# An antibody Fv against a putative Se/S carrier domain from Treponema

The binder covered a surface of mixed character on the putative Se/S carrier protein-like domain-containing protein from Treponema. Helices, a strand and the loops between them formed a patch of aliphatic and aromatic side chains, bordered by acidic residues and exposed backbone.

Target sequence: MKEYLITFHTHYDSLVCMRAVNKTDNAKTGELTAKLVPVPRSVSSSCGTALKLIFKEGLAFDKDYFSQFDYDAFYYLSEDGKYVEV

Starting Fv: VH: QVQLVQSGAEVKKPGASVKVSCRASGYTSKASPLSWVRQAPGQGLEWMGWIRRLYGEADYSQKLQGRVTMTTDTSTNTVYMELRTLQSDDTAVYYCARIPWLLPNLLLYSDNDVWGQGTTVTVSS VL: DVVMTQSPLSLPVTLGQPASISCRSSQSVVDNDGNYYLNWFQQGPGQSPRRLIYKTDTLASGVPDRFSGSGSGTDFTLKISRVEAEDVGVYYCMQEFNNRGTFGGGTKVEIK

Computed backbone of the complex, before any changes:
């Protein structure tokens, strides 16, 4: 499974993004999971909400899809269990 | 990991129809389209259309509109392409392919295209 | 449908030298998001095709960086910076305007 984490400037921005992603056909089929989680401490020491994306190996997304949202940063969860900014 | 396996070669007379199957093994997205592409002997690639299992949605090239129908069987993970009113210039290798396609409302795609082995259709009198 | 015209039809090249292939569309292939949805495929002898480039200039996974794509409007180019023996075959451009595809006529690349 691939995992990405998206951070946002506000909680409202995370909700807007999550709702849009959950309307996609990939989410409706269940092949994409998008849920809000607390920002991991390894990513930021501040409290906050992030959007976690989970999908199967061999799939990818166009990061440009997310330019329509007010996100802060993207992270990929490496094989070592560390979030790496992309 | 993903393989597309097509039905065997066909020999047809002008005016007949042909129906080629394409079965996916391994994980394939219901939301991602499968394309049909043909190649006449010594000629280039010709896109015929795409279909996806999600809602049975399909679209066809303008040239083939009215002669081609694509369908799915979700229970067997198979798509079909039927070409009607065959003429000699329909002689070709017919491929099914997962070509990542940027559709509205589709966020995920496969990086890599996957092609079936091809199905030779010969139309001769 | 959009017509795609490739040039040249045949391209003899010398190993290690650059090569350039042109593709022209009968109308602009820009979508509402401002992106040019133009792909490049390679078909080696006796092989199924493989996608090299999508969205004009983005390399598909596993494609060597000696391949590059460029263009806008109606004019698009595929370049190979240093041709290798494995690059022989036929190259096709393909547009995706309005969710319908059109291939170009192909360019056959051969080693001199």

Heavy- and light-chain residues carry the prefixes H: and L:, and target residues have no prefix. Numbering runs sequentially along each chain and follows no antibody scheme. All structures and binding outcomes here were predicted by computer, and none was measured.

At the outset, H:Leu107 and H:Leu108 of CDR-H3 lay in the patch formed by Val21, Leu32, Phe55, Phe61, Tyr65 and Phe66. CDR-H1 and CDR-H2 met the rim around Asp25, Thr29 and Glu31, while L:Lys55 paired with Asp62 and Asp64. Each mutant was built on, and compared with, the best design so far, called the working design.

## H:A31V + H:L54K

H:A31V + H:L54K yielded a binder predicted to grip the target far less firmly than the starting design. H:Ala31 in CDR-H1 had rested against Asp25, and H:Leu54 in CDR-H2 against Asp25 and Thr29. The mutant could not be placed reliably on the target, so its contacts were unknown. A branched valine may have crowded the rim, or a flexible lysine may have replaced leucine's packing poorly, but the effects could not be separated.

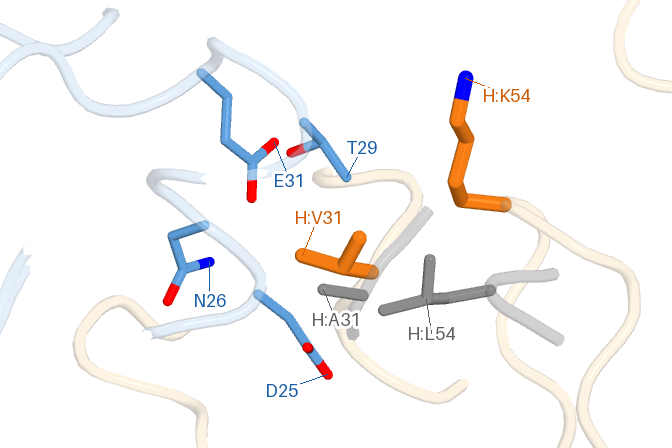
H:A31V + H:L54K near Asp25, Asn26, Thr29 and Glu31, with old side chains in gray, new ones in orange and target residues in blue. Here and below, any dashes link polar atoms that lie close in one sampled model; the text counts only contacts that most of the models share.

## H:A31N

If tested, H:A31N would be expected to come out ahead of the working design. Where alanine had only touched Asp25, asparagine kept that contact, reached Glu31, and hydrogen-bonded to both Thr29 and Glu31. A small amide can donate and accept hydrogen bonds, which suits a rim of hydroxyl and carboxylate groups. These bonds apparently outweighed the packing lost between H:Leu107 and Thr24 and Leu32, and between H:Tyr109 and Asp62. The mutant became the working design.

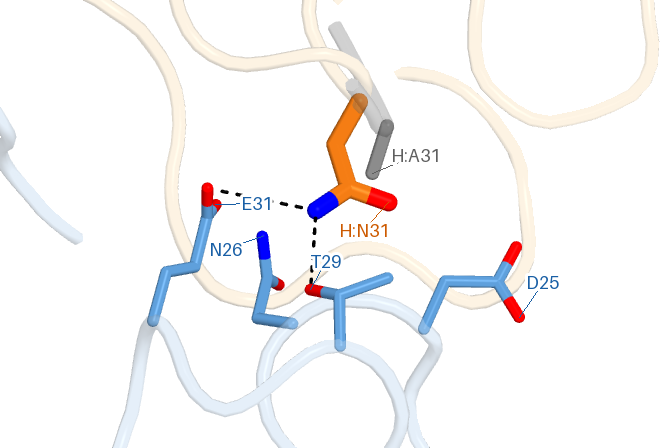
H:A31N beside Asp25, Asn26, Thr29 and Glu31.

## H:L108P

The binder with H:L108P was a far weaker predicted hit than the working design. H:Leu108 had nestled among Asn26, Leu32, Phe55, Leu59 and Phe61, with its backbone hydrogen-bonded to Asn26. No dependable bound structure emerged for the mutant. Proline has a shorter reach, lacks an amide hydrogen and restricts the backbone, so it probably compromised both the hydrophobic fit and the shape of CDR-H3.

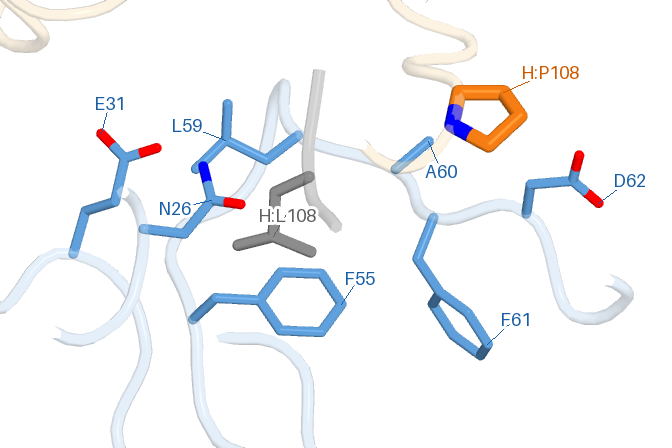
H:L108P laid onto the earlier design's pose, with Asn26, Glu31, Phe55, Leu59 and Phe61 among the target residues drawn.

## H:L54N + H:L108T

In the H:L54N + H:L108T mutant, the modelled bond with the target was far weaker than in the working design. Both leucines gave way to smaller polar residues, one against Asp25 and Thr29 and the other in the hydrophobic patch, and the binding mode became uncertain. Threonine would plausibly underfill the space beside Leu32 and Phe55, as proline may have done, although the change at H:54 could also have contributed.

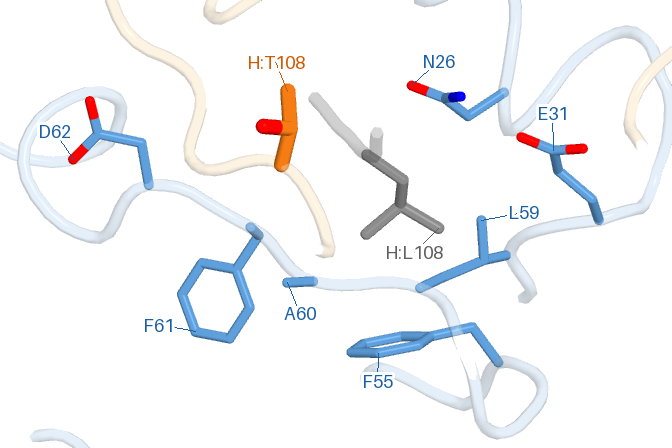
H:L108T laid onto the earlier design's pose, near Asn26, Phe55, Leu59 and Phe61.

## H:R52P

Predicted affinity after H:R52P stood far below that of the working design. H:Arg52 in CDR-H2 had formed a salt bridge with Asp25, and the mutant found no convincing position on the target. Proline cannot pair with a carboxylate and may also have distorted the loop, so the cost was not necessarily due to charge alone.

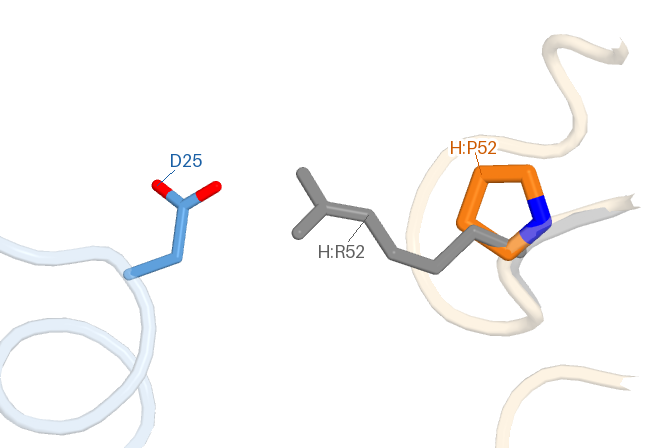
H:R52P laid onto the earlier design's pose, opposite Asp25.

## H:L106G + H:S110A

H:L106G + H:S110A gave a binder computed to hold the target far less firmly than the working design. H:Leu106 had merely grazed Asp25 and Asn26, and H:Ser110 had brushed Gly58 and Leu59, yet the mutant gave no trustworthy complex. Such light contacts did not explain the loss. Both residues flank the main contact segment of CDR-H3, and a flexible glycine or a missing hydroxyl may have loosened it.

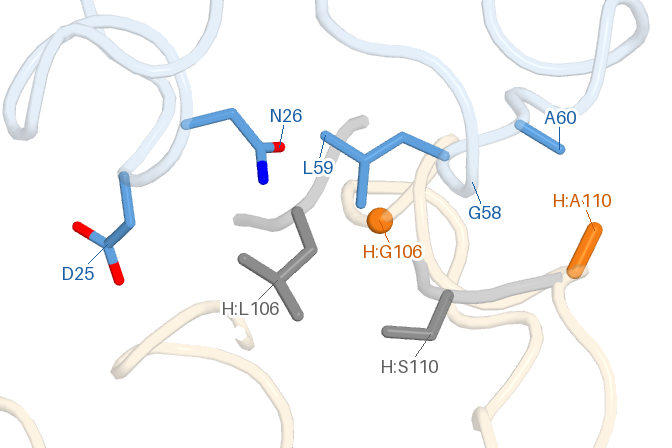
H:L106G + H:S110A laid onto the earlier design's pose, with Asp25, Asn26, Gly58, Leu59 and Ala60.

## H:N31H + H:D111F

In a test, H:N31H + H:D111F would be expected to fall far behind the working design. H:Asn31 had supplied hydrogen bonds to Thr29 and Glu31, while H:Asp111 in CDR-H3 had lain against Gly58, bonded backbone to backbone. The mutant's placement was unresolved. Either ring might have been too bulky for a site previously served by a short polar side chain.

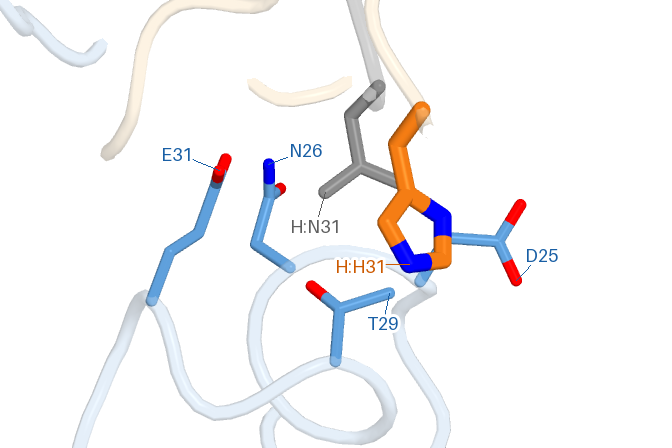
H:N31H laid onto the earlier design's pose, beside Asp25, Asn26, Thr29 and Glu31.

## H:D111E + L:D33N

The binder with H:D111E + L:D33N was a stronger predicted hit than the working design. Glutamate kept aspartate's contacts with Gly58, added packing against Leu59 and Ala60, and formed a salt bridge with Lys2. Its extra methylene presumably gave the carboxylate the necessary reach. In CDR-L1, L:Asp33 had made no lasting contact, whereas asparagine lightly touched Asp64 and Ser67 and removed a negative charge near an acidic edge.

Elsewhere, H:Leu107 regained Leu32 and made a backbone hydrogen bond with Asp62, while H:Leu108 exchanged Leu59 for Glu31. The salt bridge offered an attractive explanation, but neither substitution was tried alone. Both were carried forward.

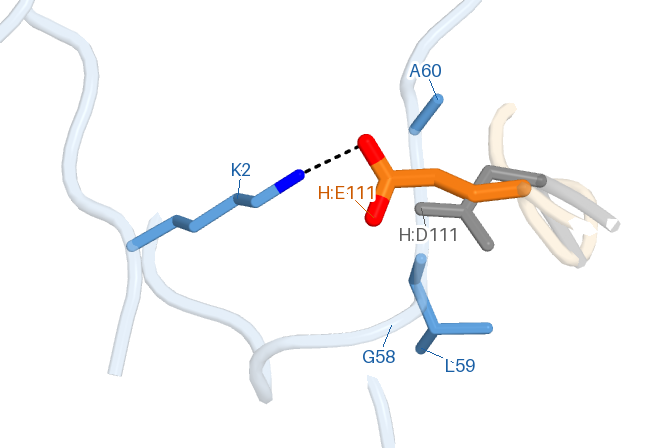
H:D111E with Lys2, Gly58, Leu59 and Ala60.

## H:L107M + L:N33F

In the H:L107M + L:N33F mutant, the computed association was far weaker than in the working design. H:Leu107 had fitted among Val21, Leu32, Phe61, Tyr65 and Phe66, with backbone bonds to Asn26 and Asp62, while L:Asn33 had only skimmed the target. No reliable arrangement was found for the mutant. Methionine is hydrophobic, but its flexible, unbranched chain may have fitted less snugly. A phenyl ring beside the polar Asp64 and Ser67 could also have been responsible.

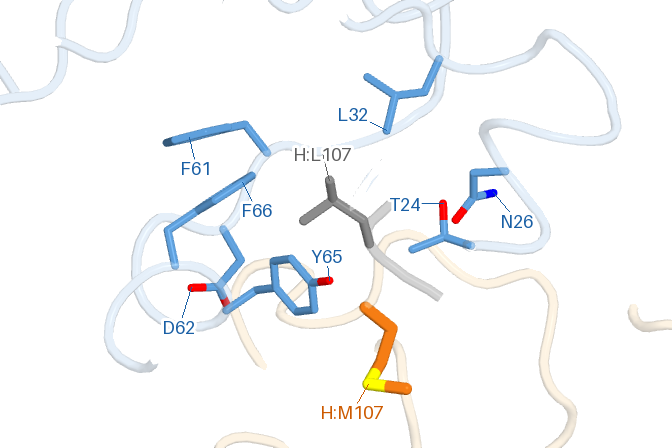
H:L107M with Thr24, Asn26, Leu32, Phe61, Asp62, Tyr65 and Phe66.

## H:Y27F + H:S29A

Modelled affinity after H:Y27F + H:S29A lay below that of the working design. Each substitution removed a hydroxyl from CDR-H1. H:Tyr27 had leaned on Lys56, but phenylalanine made no persistent contact. H:Ser29 had hydrogen-bonded to Glu31, which alanine scarcely reached. Together they suggested that this rim rewards polar groups, without showing which hydroxyl mattered more.

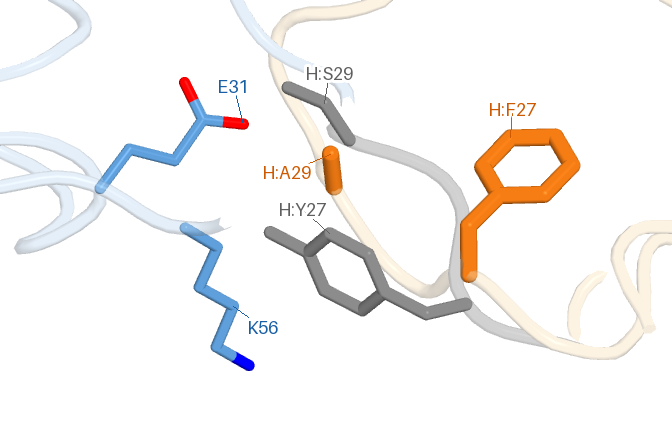
H:Y27F + H:S29A near Glu31 and Lys56.

## H:Y109F + L:N33E

H:Y109F + L:N33E produced a binder predicted to grip about as firmly as the working design. Phenylalanine preserved H:Tyr109's backbone bond with Ala60 and its packing against Ala60 and Phe61, losing only Asp62. Glutamate at L:33 gave up asparagine's faint contacts. L:Lys55 gained packing with Asp62, while H:Leu107 lost its backbone bond to that residue. Unless the changes offset each other, the ring and backbone at H:109 mattered more than the hydroxyl. The working design was retained.

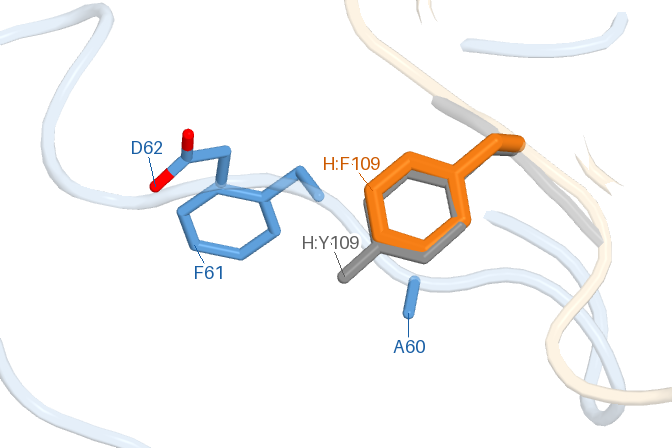
H:Y109F beside Ala60, Phe61 and Asp62.

## H:L106W

If assayed, H:L106W should, by prediction, trail the working design by a wide margin. Leucine had made only glancing contact with Asp25 and Asn26, yet tryptophan left the binder without a credible docked position. The old contacts did not account for this. Alongside the earlier glycine-containing mutant, it suggested that a medium-sized side chain here helps CDR-H3 hold its shape.

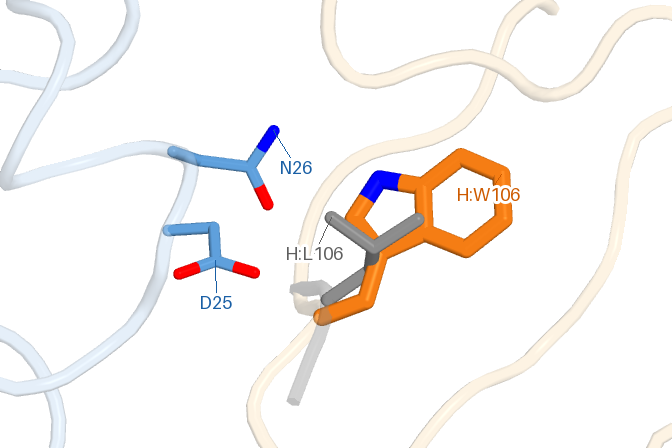
H:L106W near Asp25 and Asn26.

## H:N31V + H:S110G

The binder with H:N31V + H:S110G was a much weaker computed hit than the working design. Valine still touched Asp25 but lost asparagine's packing with Glu31 and its hydrogen bonds to Thr29 and Glu31. Glycine brushed Gly58 and Leu59 as serine had, while H:Leu107 lost its backbone bond to Asp62. The missing amide was a likely cause, though added flexibility in CDR-H3 may have shared the blame.

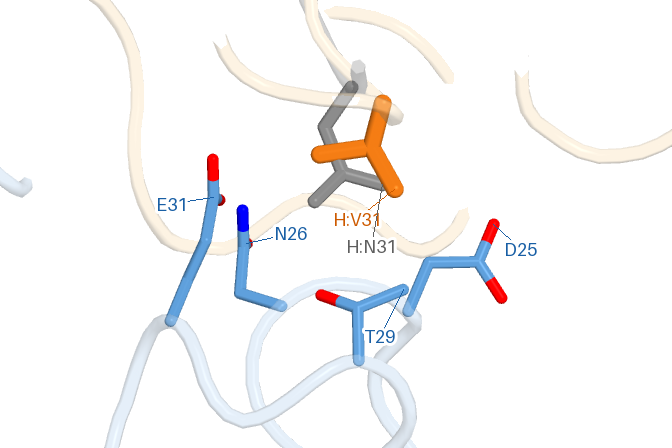
H:N31V with Asp25, Asn26, Thr29 and Glu31.

## L:L59R + L:E96Q

In the L:L59R + L:E96Q mutant, the predicted bond with the target was stronger than in the working design. Neither L:59 in CDR-L2 nor L:96 in CDR-L3 made sustained contact before or after. Some contacts even disappeared: H:Leu107's backbone bond to Asp62, H:Leu108's packing with Phe61 and H:Tyr109's with Asp62. The contacts therefore did not explain the gain. Both substitutions made the Fv more positive, which might suit the acidic site at long range. The pair entered the working design.

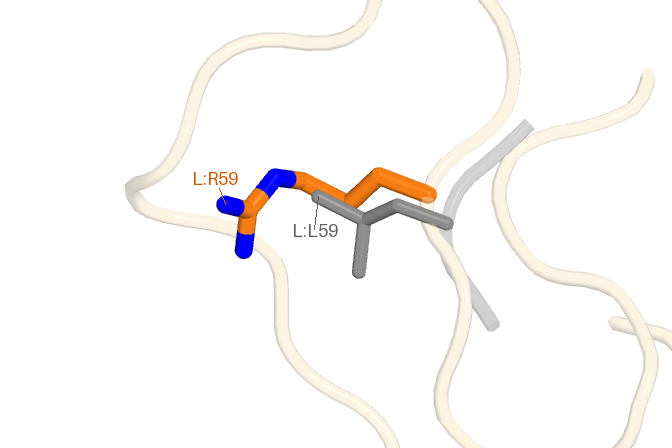
L:L59R, with no target residue close enough to be drawn.

## H:E111P

Expected affinity after H:E111P stood below that of the working design. Proline stayed against Leu59 and Ala60 but lost the salt bridge with Lys2 and all contact with Gly58, including the backbone hydrogen bond. H:Leu108 recovered its packing with Phe61, evidently without compensating. This supported a role for the polar bonds at H:111, although the side-chain and backbone contributions were removed together.

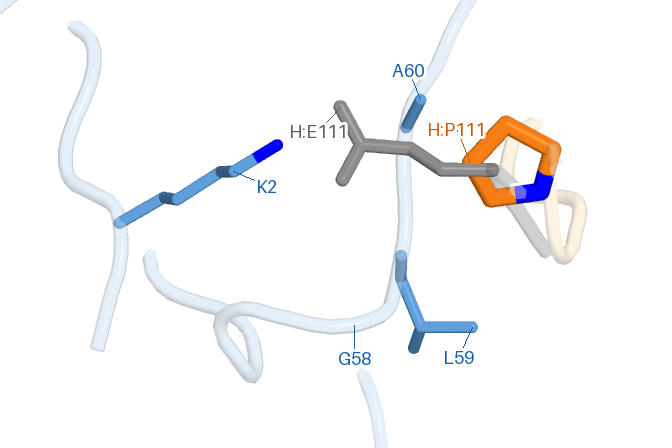
H:E111P with Lys2, Gly58, Leu59 and Ala60.

## H:Y27H + H:L106D

H:Y27H + H:L106D yielded a binder modelled to grip far less firmly than the working design. H:Tyr27 had hydrogen-bonded to Glu31 and rested on Lys56, while H:Leu106 had lain at the fringe of Asp25 and Asn26. The mutant did not settle into a well-defined complex. Histidine may have been too short to reach Glu31, while aspartate may have been repelled by Asp25 or, like the other replacements at H:106, disturbed the loop.

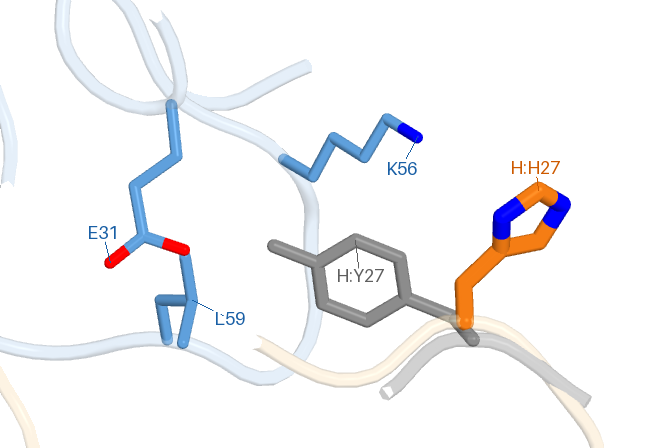
H:Y27H laid onto the earlier design's pose, near Glu31, Lys56 and Leu59.

## The final design

The best design carried H:A31N + H:D111E + L:D33N + L:L59R + L:E96Q. It was predicted to bind far better than the starting Fv, with a confidently modelled interface.

Final Fv: VH: QVQLVQSGAEVKKPGASVKVSCRASGYTSKNSPLSWVRQAPGQGLEWMGWIRRLYGEADYSQKLQGRVTMTTDTSTNTVYMELRTLQSDDTAVYYCARIPWLLPNLLLYSENDVWGQGTTVTVSS VL: DVVMTQSPLSLPVTLGQPASISCRSSQSVVDNNGNYYLNWFQQGPGQSPRRLIYKTDTRASGVPDRFSGSGSGTDFTLKISRVEAEDVGVYYCMQQFNNRGTFGGGTKVEIK

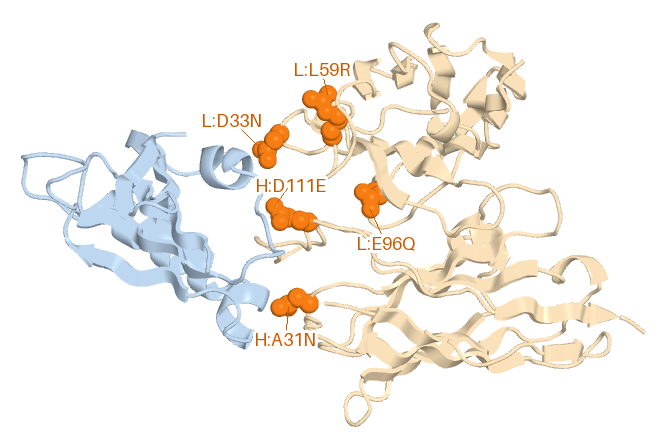
The final complex, with the target in pale blue, the binder in pale orange and the side chains that differ from the start as orange spheres.

## What this target wants from a binder

The predictions favored a hydrophobic center held in place by backbone hydrogen bonds. Leucines at H:107 and H:108 filled the patch around Leu32 and its aromatic neighbors and bonded to Asn26. An aromatic residue at H:109, either tyrosine or phenylalanine, lay along Ala60 and Phe61.

Around that center, they favored polar side chains of suitable length. Asparagine at H:31, the clearest isolated gain, served Thr29 and Glu31, with hydroxyls at H:27 and H:29 also engaging Glu31. H:Arg52, H:Asn105 and H:Leu54 surrounded Asp25, L:Lys55 paired with Asp62, and glutamate at H:111 reached Lys2. A more positive light chain may have helped, though adding glutamate at L:33 brought no evident penalty.

The predictions disfavored proline at H:52, H:108 and H:111, and tryptophan at H:106. On the less certain evidence of paired substitutions, they also argued against valine or histidine at H:31, removing the CDR-H1 hydroxyls, and replacing H:Leu54, H:Leu107 or H:Ser110. Every mutant that altered H:Leu106 or H:Ser110 fared far worse, so light contact with the target was no sign that a position could be changed freely.